Editing a helical minibinder against the endoribonuclease Cas6/Csy4

The target is the type I-F CRISPR-associated endoribonuclease Cas6/Csy4 of an unclassified Thioalkalivibrio, and the starting design is a 78-residue, three-helix minibinder. Every structure and binding effect described here is computed, not measured.

Target sequence: MQPSHYISVHLRPVAGTSIWDLASAVVRQVHGHLQDAPGSVALALPGMKEGSPPHPGRVFQVFSDESLDLGAVMGRINGLRSMSDMLHVDRSIHAVPEGIEEWAAFTRFRVPNRGRRARDTDACFANRSRARAEAVAEAEQLPTIPWRTARDKGGSFGLSIRRMPAEPGVPLEQGALNGYGLSSAAHPFWLPVLRQGGEK

Starting design: MRSAYARMLDIIDYLIENEGGLEGKRYDKAYDYVEERADKWFDYMEKKGIKKMSKKESDEAMEEEVKKYLEEWLEENR

Modelled complex:
Amino acid sequence: MQPSHYISVHLRPVAGTSIWDLASAVVRQVHGHLQDAPGSVALALPGMKEGSPPHPGRVFQVFSDESLDLGAVMGRINGLRSMSDMLHVDRSIHAVPEGIEEWAAFTRFRVPNRGRRARDTDACFANRSRARAEAVAEAEQLPTIPWRTARDKGGSFGLSIRRMPAEPGVPLEQGALNGYGLSSAAHPFWLPVLRQGGEK
Amino acid sequence: MRSAYARMLDIIDYLIENEGGLEGKRYDKAYDYVEERADKWFDYMEKKGIKKMSKKESDEAMEEEVKKYLEEWLEENR
Repeated sequence: MQPSHYISVHLRPVAGTSIWDLASAVVRQVHGHLQDAPGSVALALPGMKEGSPPHPGRVFQVFSDESLDLGAVMGRINGLRSMSDMLHVDRSIHAVPEGIEEWAAFTRFRVPNRGRRARDTDACFANRSRARAEAVAEAEQLPTIPWRTARDKGGSFGLSIRRMPAEPGVPLEQGALNGYGLSSAAHPFWLPVLRQGGEK
Repeated sequence: MRSAYARMLDIIDYLIENEGGLEGKRYDKAYDYVEERADKWFDYMEKKGIKKMSKKESDEAMEEEVKKYLEEWLEENR
């Protein structure tokens, strides 16, 4: 899939509905589409903020090279009648402009579970404990979109998202998209960073 | 920049989800199996000088080794 076209979704919460509820609704519609058409669209969070506190942003973007896939996602989001005054989808599909200078990936971030790690030596344990502590600290700085259904067991969990800027001058090799339209830090899927002043 | 070990954890997550197609409890079990073995291998590779390898070389080596452990787990846990 070539990220040649996109739509924007504007999230405008009202009393009683959080930005996180709206973010979850958008990702669920993207996920629903991807069940039928794997790898067909990519999700971007151009306004997301890391830090204290993290924030998903008020604009989401969905990228594809197929207008049918973008149209289907638009239809799913517009079908959320209870959120019609809070989720505003672009009326038309936009072409990505030429001359994109910046690229970024939006990757699902997971903290490694606390399973049975090897505890064979103090040096091994210290090194692994440091890396895990770094991952925990990183996850706390990331927007985490609530992802809860009655079907999953255990407590609630979230979809933590990291924005990864591409290194300048390094050739971009496209990775795989997952069921959320995100990619992995190991094999990122690179999306164009669109000029901020060009957004409406 | 993420450490080599942190990138290995990213690789474990990628392979379990993307190549194994695992979620939930099976994801957790596979992750435990793979991480434990990858940790021992990483400790060995640190002594052999993984820090002297390029990022591309070390990522390729980590992915190859992690994939081996995942395939072992999948064979035993169909």

Helix 1 of the binder lays Y5, L9, D10 and Y14 against the target, while D13 and E17 pair with target arginines. Helix 2 contributes Y27, Y31, E35 and D39, and helix 3 reaches the target through E63. Each trial edits the best design so far, called the reference, which is initially the starting design.

1. R2I/Y14F alters the binder's N-terminal loop, where R2 forms a salt bridge with target E138, and helix 1, where Y14 rests on target S184, A186 and H187. Versus the reference, the variant is probably a much weaker binder. It yields no reliable placement, so its contacts are unknown. Loss of either the arginine's charge or the tyrosine's hydroxyl could be responsible.

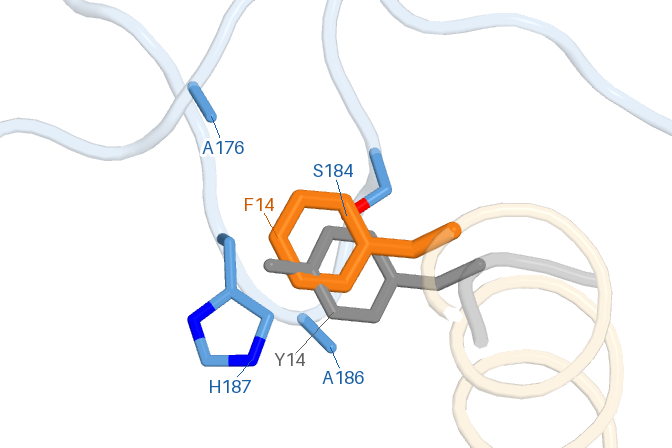
Y14F near target A176, S184, A186 and H187, with the old side chain gray, the new one orange and target residues blue. The close-ups each come from a single predicted structure, whose polar contacts are dashed; some don't hold up in repeat predictions, and the text doesn't count them.

2. D39N neutralizes a helix 2 aspartate that pairs with target R117. The predicted result for binding is rough parity with the reference, and the edit is not kept. N39 only grazes target R128, but binder E36 gains a salt bridge with target R119, which may compensate.

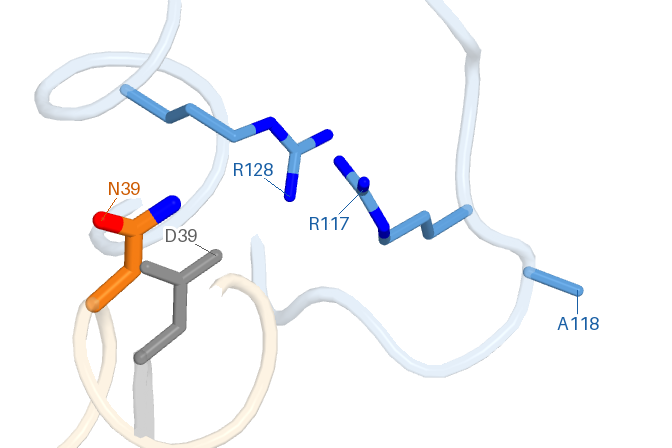
D39N with target R117, A118 and R128.

3. D43A/E63H changes D43, which brushes target C124 from helix 2, and E63, which hydrogen-bonds to and lies against target H187. This form is predicted to grip the target less tightly than the reference. A43 still brushes C124, whereas H63 stays against H187 without the hydrogen bond, and binder R2 leaves target R162. The missing bond is a plausible cause, though the edits are not separated.

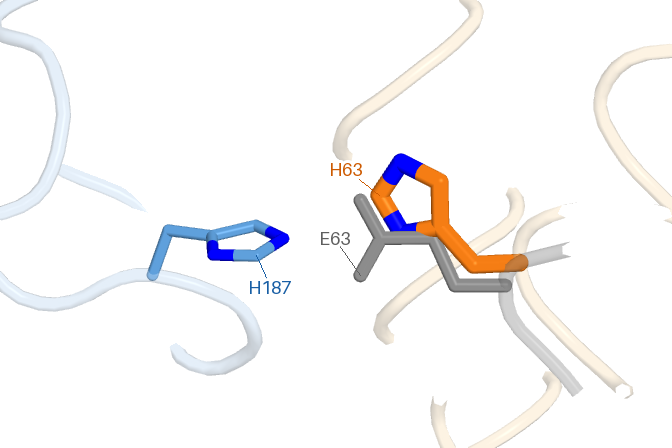
E63H with target H187.

4. E63K alone reverses the charge facing target H187. If it goes ahead, the reference is expected to be by far the better binder. No dependable pose emerges. Lysine cannot accept a hydrogen bond as glutamate does, and it probably suits this arginine-rich target poorly.

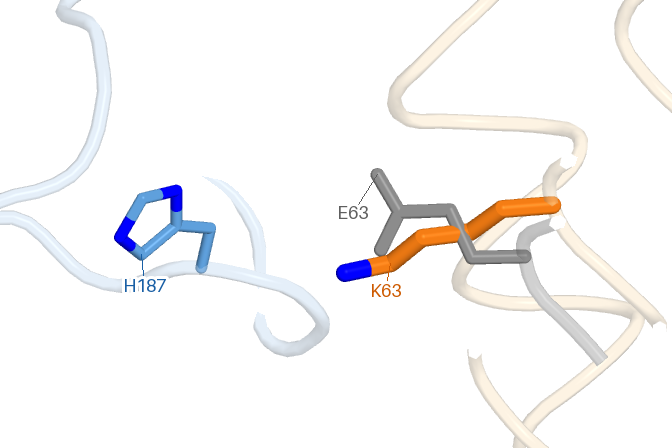
E63K with target H187.

5. D10Q lengthens and neutralizes a helix 1 residue that sits on target A185. With this edit, binding is expected to decrease relative to the reference. The variant's placement is uncertain, so contacts offer no explanation; the short side chain, its negative charge or both may matter.

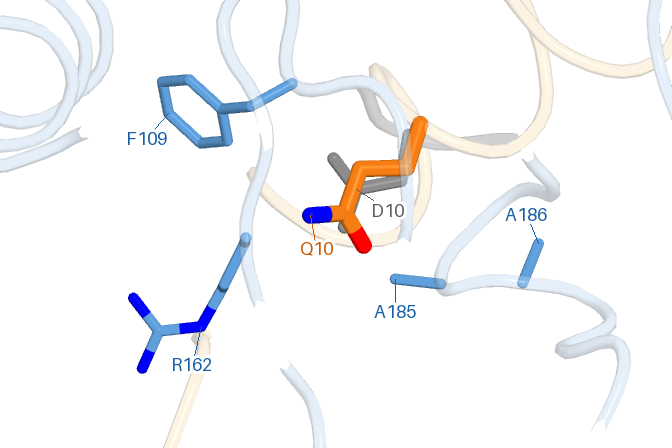
D10Q with target F109, R162, A185 and A186.

6. Y14M/D32W/K40H/E63N replaces Y14 and E63, both in contact with target H187, along with two helix 2 residues: D32, which skims target N113 and G115, and K40, which has no steady partner. Against the reference, this is probably a far weaker binder. It cannot be placed with confidence. Stripping both the ring and the carboxylate from around H187 may contribute, but no edit can be singled out.

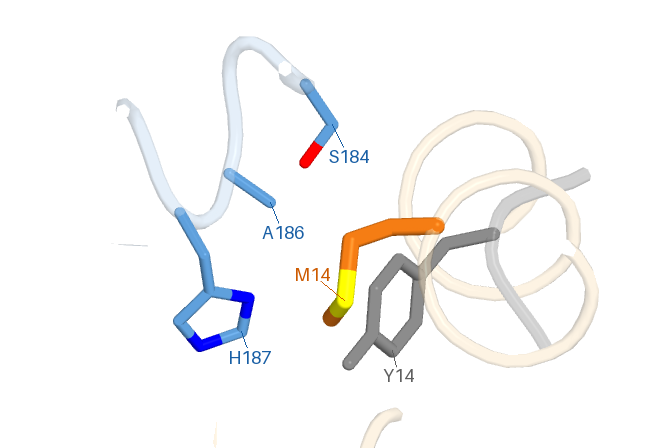
Y14M with target S184, A186 and H187.

7. D13Q/E23D/K29E/D43V changes D13, salt-bridged to target R110, and D43, at the edge of target C124. Loop residue E23 and helix 2 residue K29 have no lasting contacts. The predicted result is a gain in binding, and this variant becomes the reference. Q13 lies on R110 and hydrogen-bonds to its backbone, V43 lightly touches target N127, and D23 and E29 remain unengaged. The new hydrogen bond or valine's nonpolar surface may help, but the credit belongs to the set.

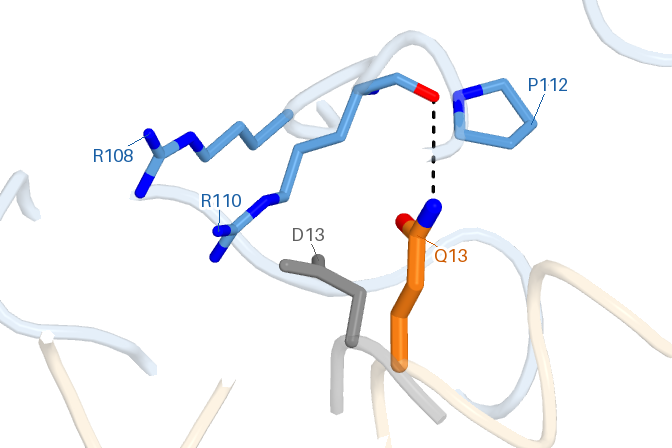
D13Q with target R108, R110 and P112.

8. Y31H/E36A edits helix 2, where Y31 lies on target P112 and E36 has no stable contact. This form is predicted to grip the target about as tightly as the reference, and is not adopted. H31 keeps the proline contact, and A36 grazes target R119 and R128. Binder Q13 shifts its backbone hydrogen bond from target R110 to R108, with which binder D23 now pairs. A smaller ring seems adequate at position 31.

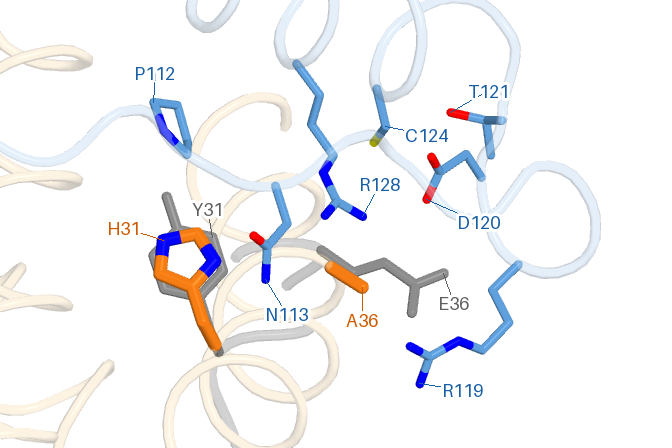
Y31H/E36A with target P112, N113, R119 and R128 among the residues shown.

9. E17I/D32F/E35L/E63K replaces four acidic residues. E17 pairs with target R110 and E35 with target R128, D32 skims target G115, R116 and R128, and E63 bonds to target H187. If these edits go ahead, the reference is expected to remain much the stronger binder. No trustworthy pose is found. Removing so much negative charge opposite arginines is probably costly, although E63K alone already brings a large predicted loss.

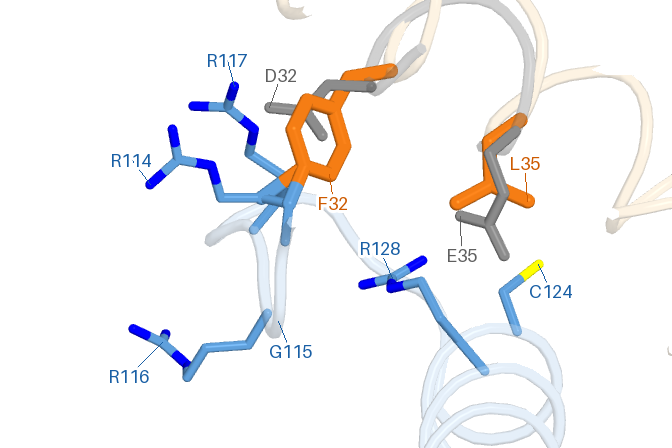
D32F/E35L with target R114, G115, R116, R117, C124 and R128.

10. E35Q/D39W alters E35, which lies along target R128 and pairs with it, and D39, which now contacts target C124 and hydrogen-bonds to target N127. Binding is expected to fall far below that of the reference. Q35 loses the salt bridge and keeps only glancing contacts, while W39 retains the N127 bond and reaches target A123. In helix 1, Y5 leaves target A131 and L9 leaves target P112, although other contacts form. The lost charges, or displacement by the bulky tryptophan, could explain the drop.

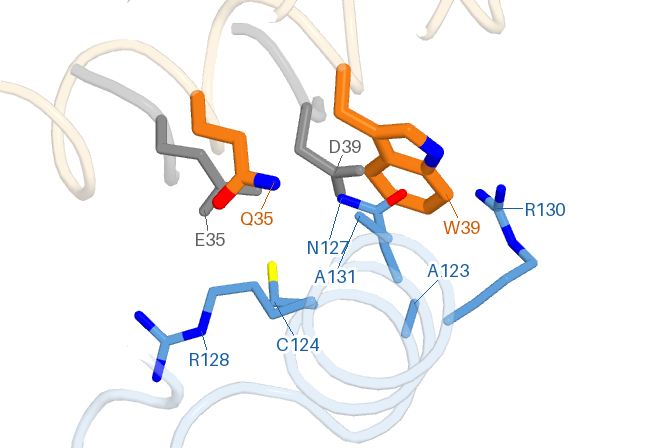
E35Q/D39W with target A123, C124, N127, R128, R130 and A131.

11. Q13D/Y31S restores aspartate in place of the glutamine bonded to the target R110 backbone, and removes the ring that covers target P112. Versus the reference, this is probably the stronger binder, and it is carried forward. D13 rests on R110 without that bond, and S31 just reaches target N113. Binder Y5 settles on target R128, and binder D32 and E36 engage target R119. The smaller serine may let helix 2 sit better against this basic loop, or the restored charge may help.

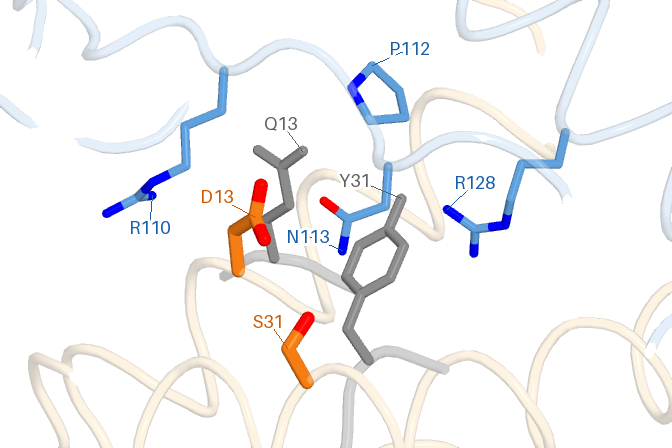
Q13D/Y31S with target R110, P112, N113 and R128.

12. L9F/D13E/K40R/E63R enlarges L9 on target P112, D13 on target R110 and K40 near target C124, and replaces the glutamate bonded to target H187. The predicted result is a large loss of binding relative to the reference. The pose is too uncertain to interpret. A positive charge at position 63 may suffice to explain this, as in trial 4, so the other edits cannot be judged.

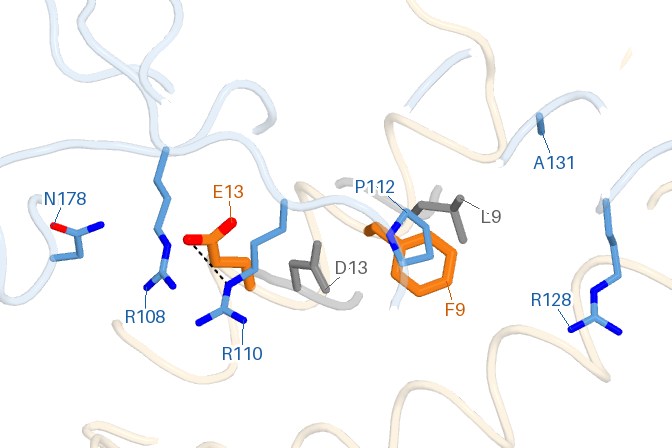
L9F/D13E with target R108, R110, P112, R128, A131 and N178.

13. G20L places leucine in helix 1 at a glycine with no steady target contact. This form is predicted to grip the target more tightly, and it becomes the reference. L20 makes no steady contact either. However, binder Y14 now lies on target A176 and hydrogen-bonds to its backbone, and binder E17 rests against target R108, while binder D32 gives up salt bridges with target R116 and R119. Leucine favors helices more than glycine does, so it may act indirectly by steadying helix 1.

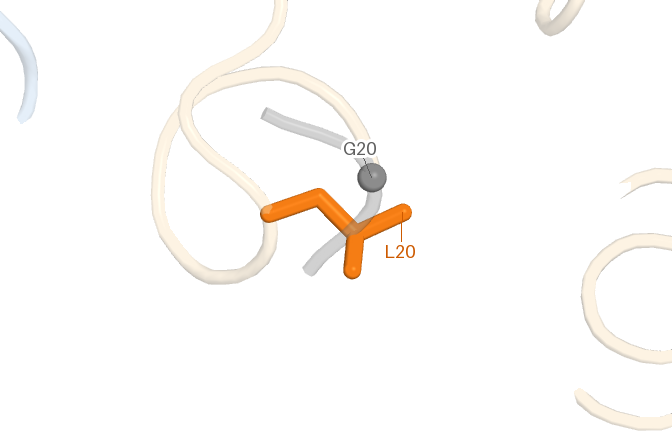
G20L, with no target residue close enough to be drawn.

14. E17D shortens a helix 1 glutamate that pairs with target R108 and R110 and hydrogen-bonds to target N178. If it goes ahead, the reference is expected to be the better binder. D17 retains only the R110 salt bridge, and neighboring binder N18 leaves target L177. Since the charge is unchanged, the likely problem is reach.

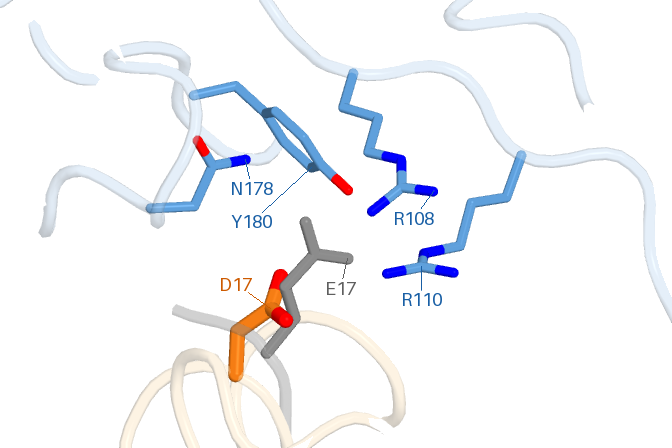
E17D with target R108, R110, N178 and Y180.

15. L9I/N18E/E35M/E36K changes L9 on target P112 and N18, which lies along target A176 to N178 and bonds to the A176 backbone. It also replaces E35, paired with target R117 and R128, and E36, resting on target R117 and R119. Binding is expected to decrease sharply relative to the reference. I9 keeps P112, but E18 moves toward target S183 and S184, and binder Y14 loses A176. M35 touches R128 without a salt bridge, and K36 scarcely meets the target. Both the disturbed A176 contacts and the lost acidity probably contribute, though neither is isolated.

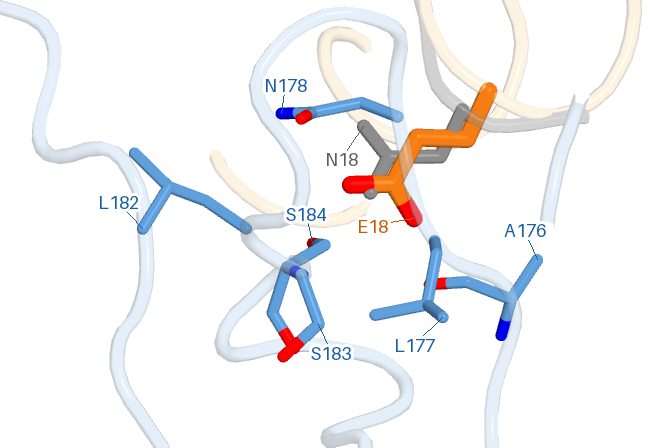
N18E with target A176, L177, N178, L182, S183 and S184.

The best design overall is that of trial 13, which differs from the start by G20L/E23D/K29E/Y31S/D43V. It is predicted to bind far better than the start, with a confidently modelled interface.

Final design: MRSAYARMLDIIDYLIENELGLDGKRYDEASDYVEERADKWFVYMEKKGIKKMSKKESDEAMEEEVKKYLEEWLEENR

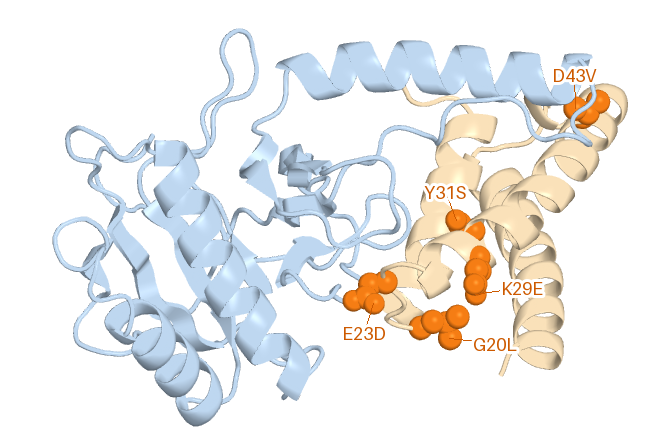
The final complex, with the target pale blue, the binder pale orange and side chains that differ from the start as orange spheres.

The predictions favor a binder that meets this target's arginines with well-placed acids. The clearest preferences, from single edits, are a full-length glutamate at binder position 17 for target R108, R110 and N178, glutamate over lysine at 63 for target H187, aspartate over glutamine at 10, and leucine over glycine at 20. Binder E35 also appears valuable opposite target R117 and R128, though it is only ever changed alongside other residues.

Around these, the modelled interface uses binder Y5 on target R128 and A131, L9 on target P112, and Y14 and N18 as hydrogen-bond donors to the target A176 backbone. Binder position 31 needs no aromatic ring, and position 39 tolerates asparagine in the starting design. The predictions argue against a positive charge at 63, a shorter side chain at 17, and combinations that trade the acids of helix 2 for bulky, nonpolar or basic residues.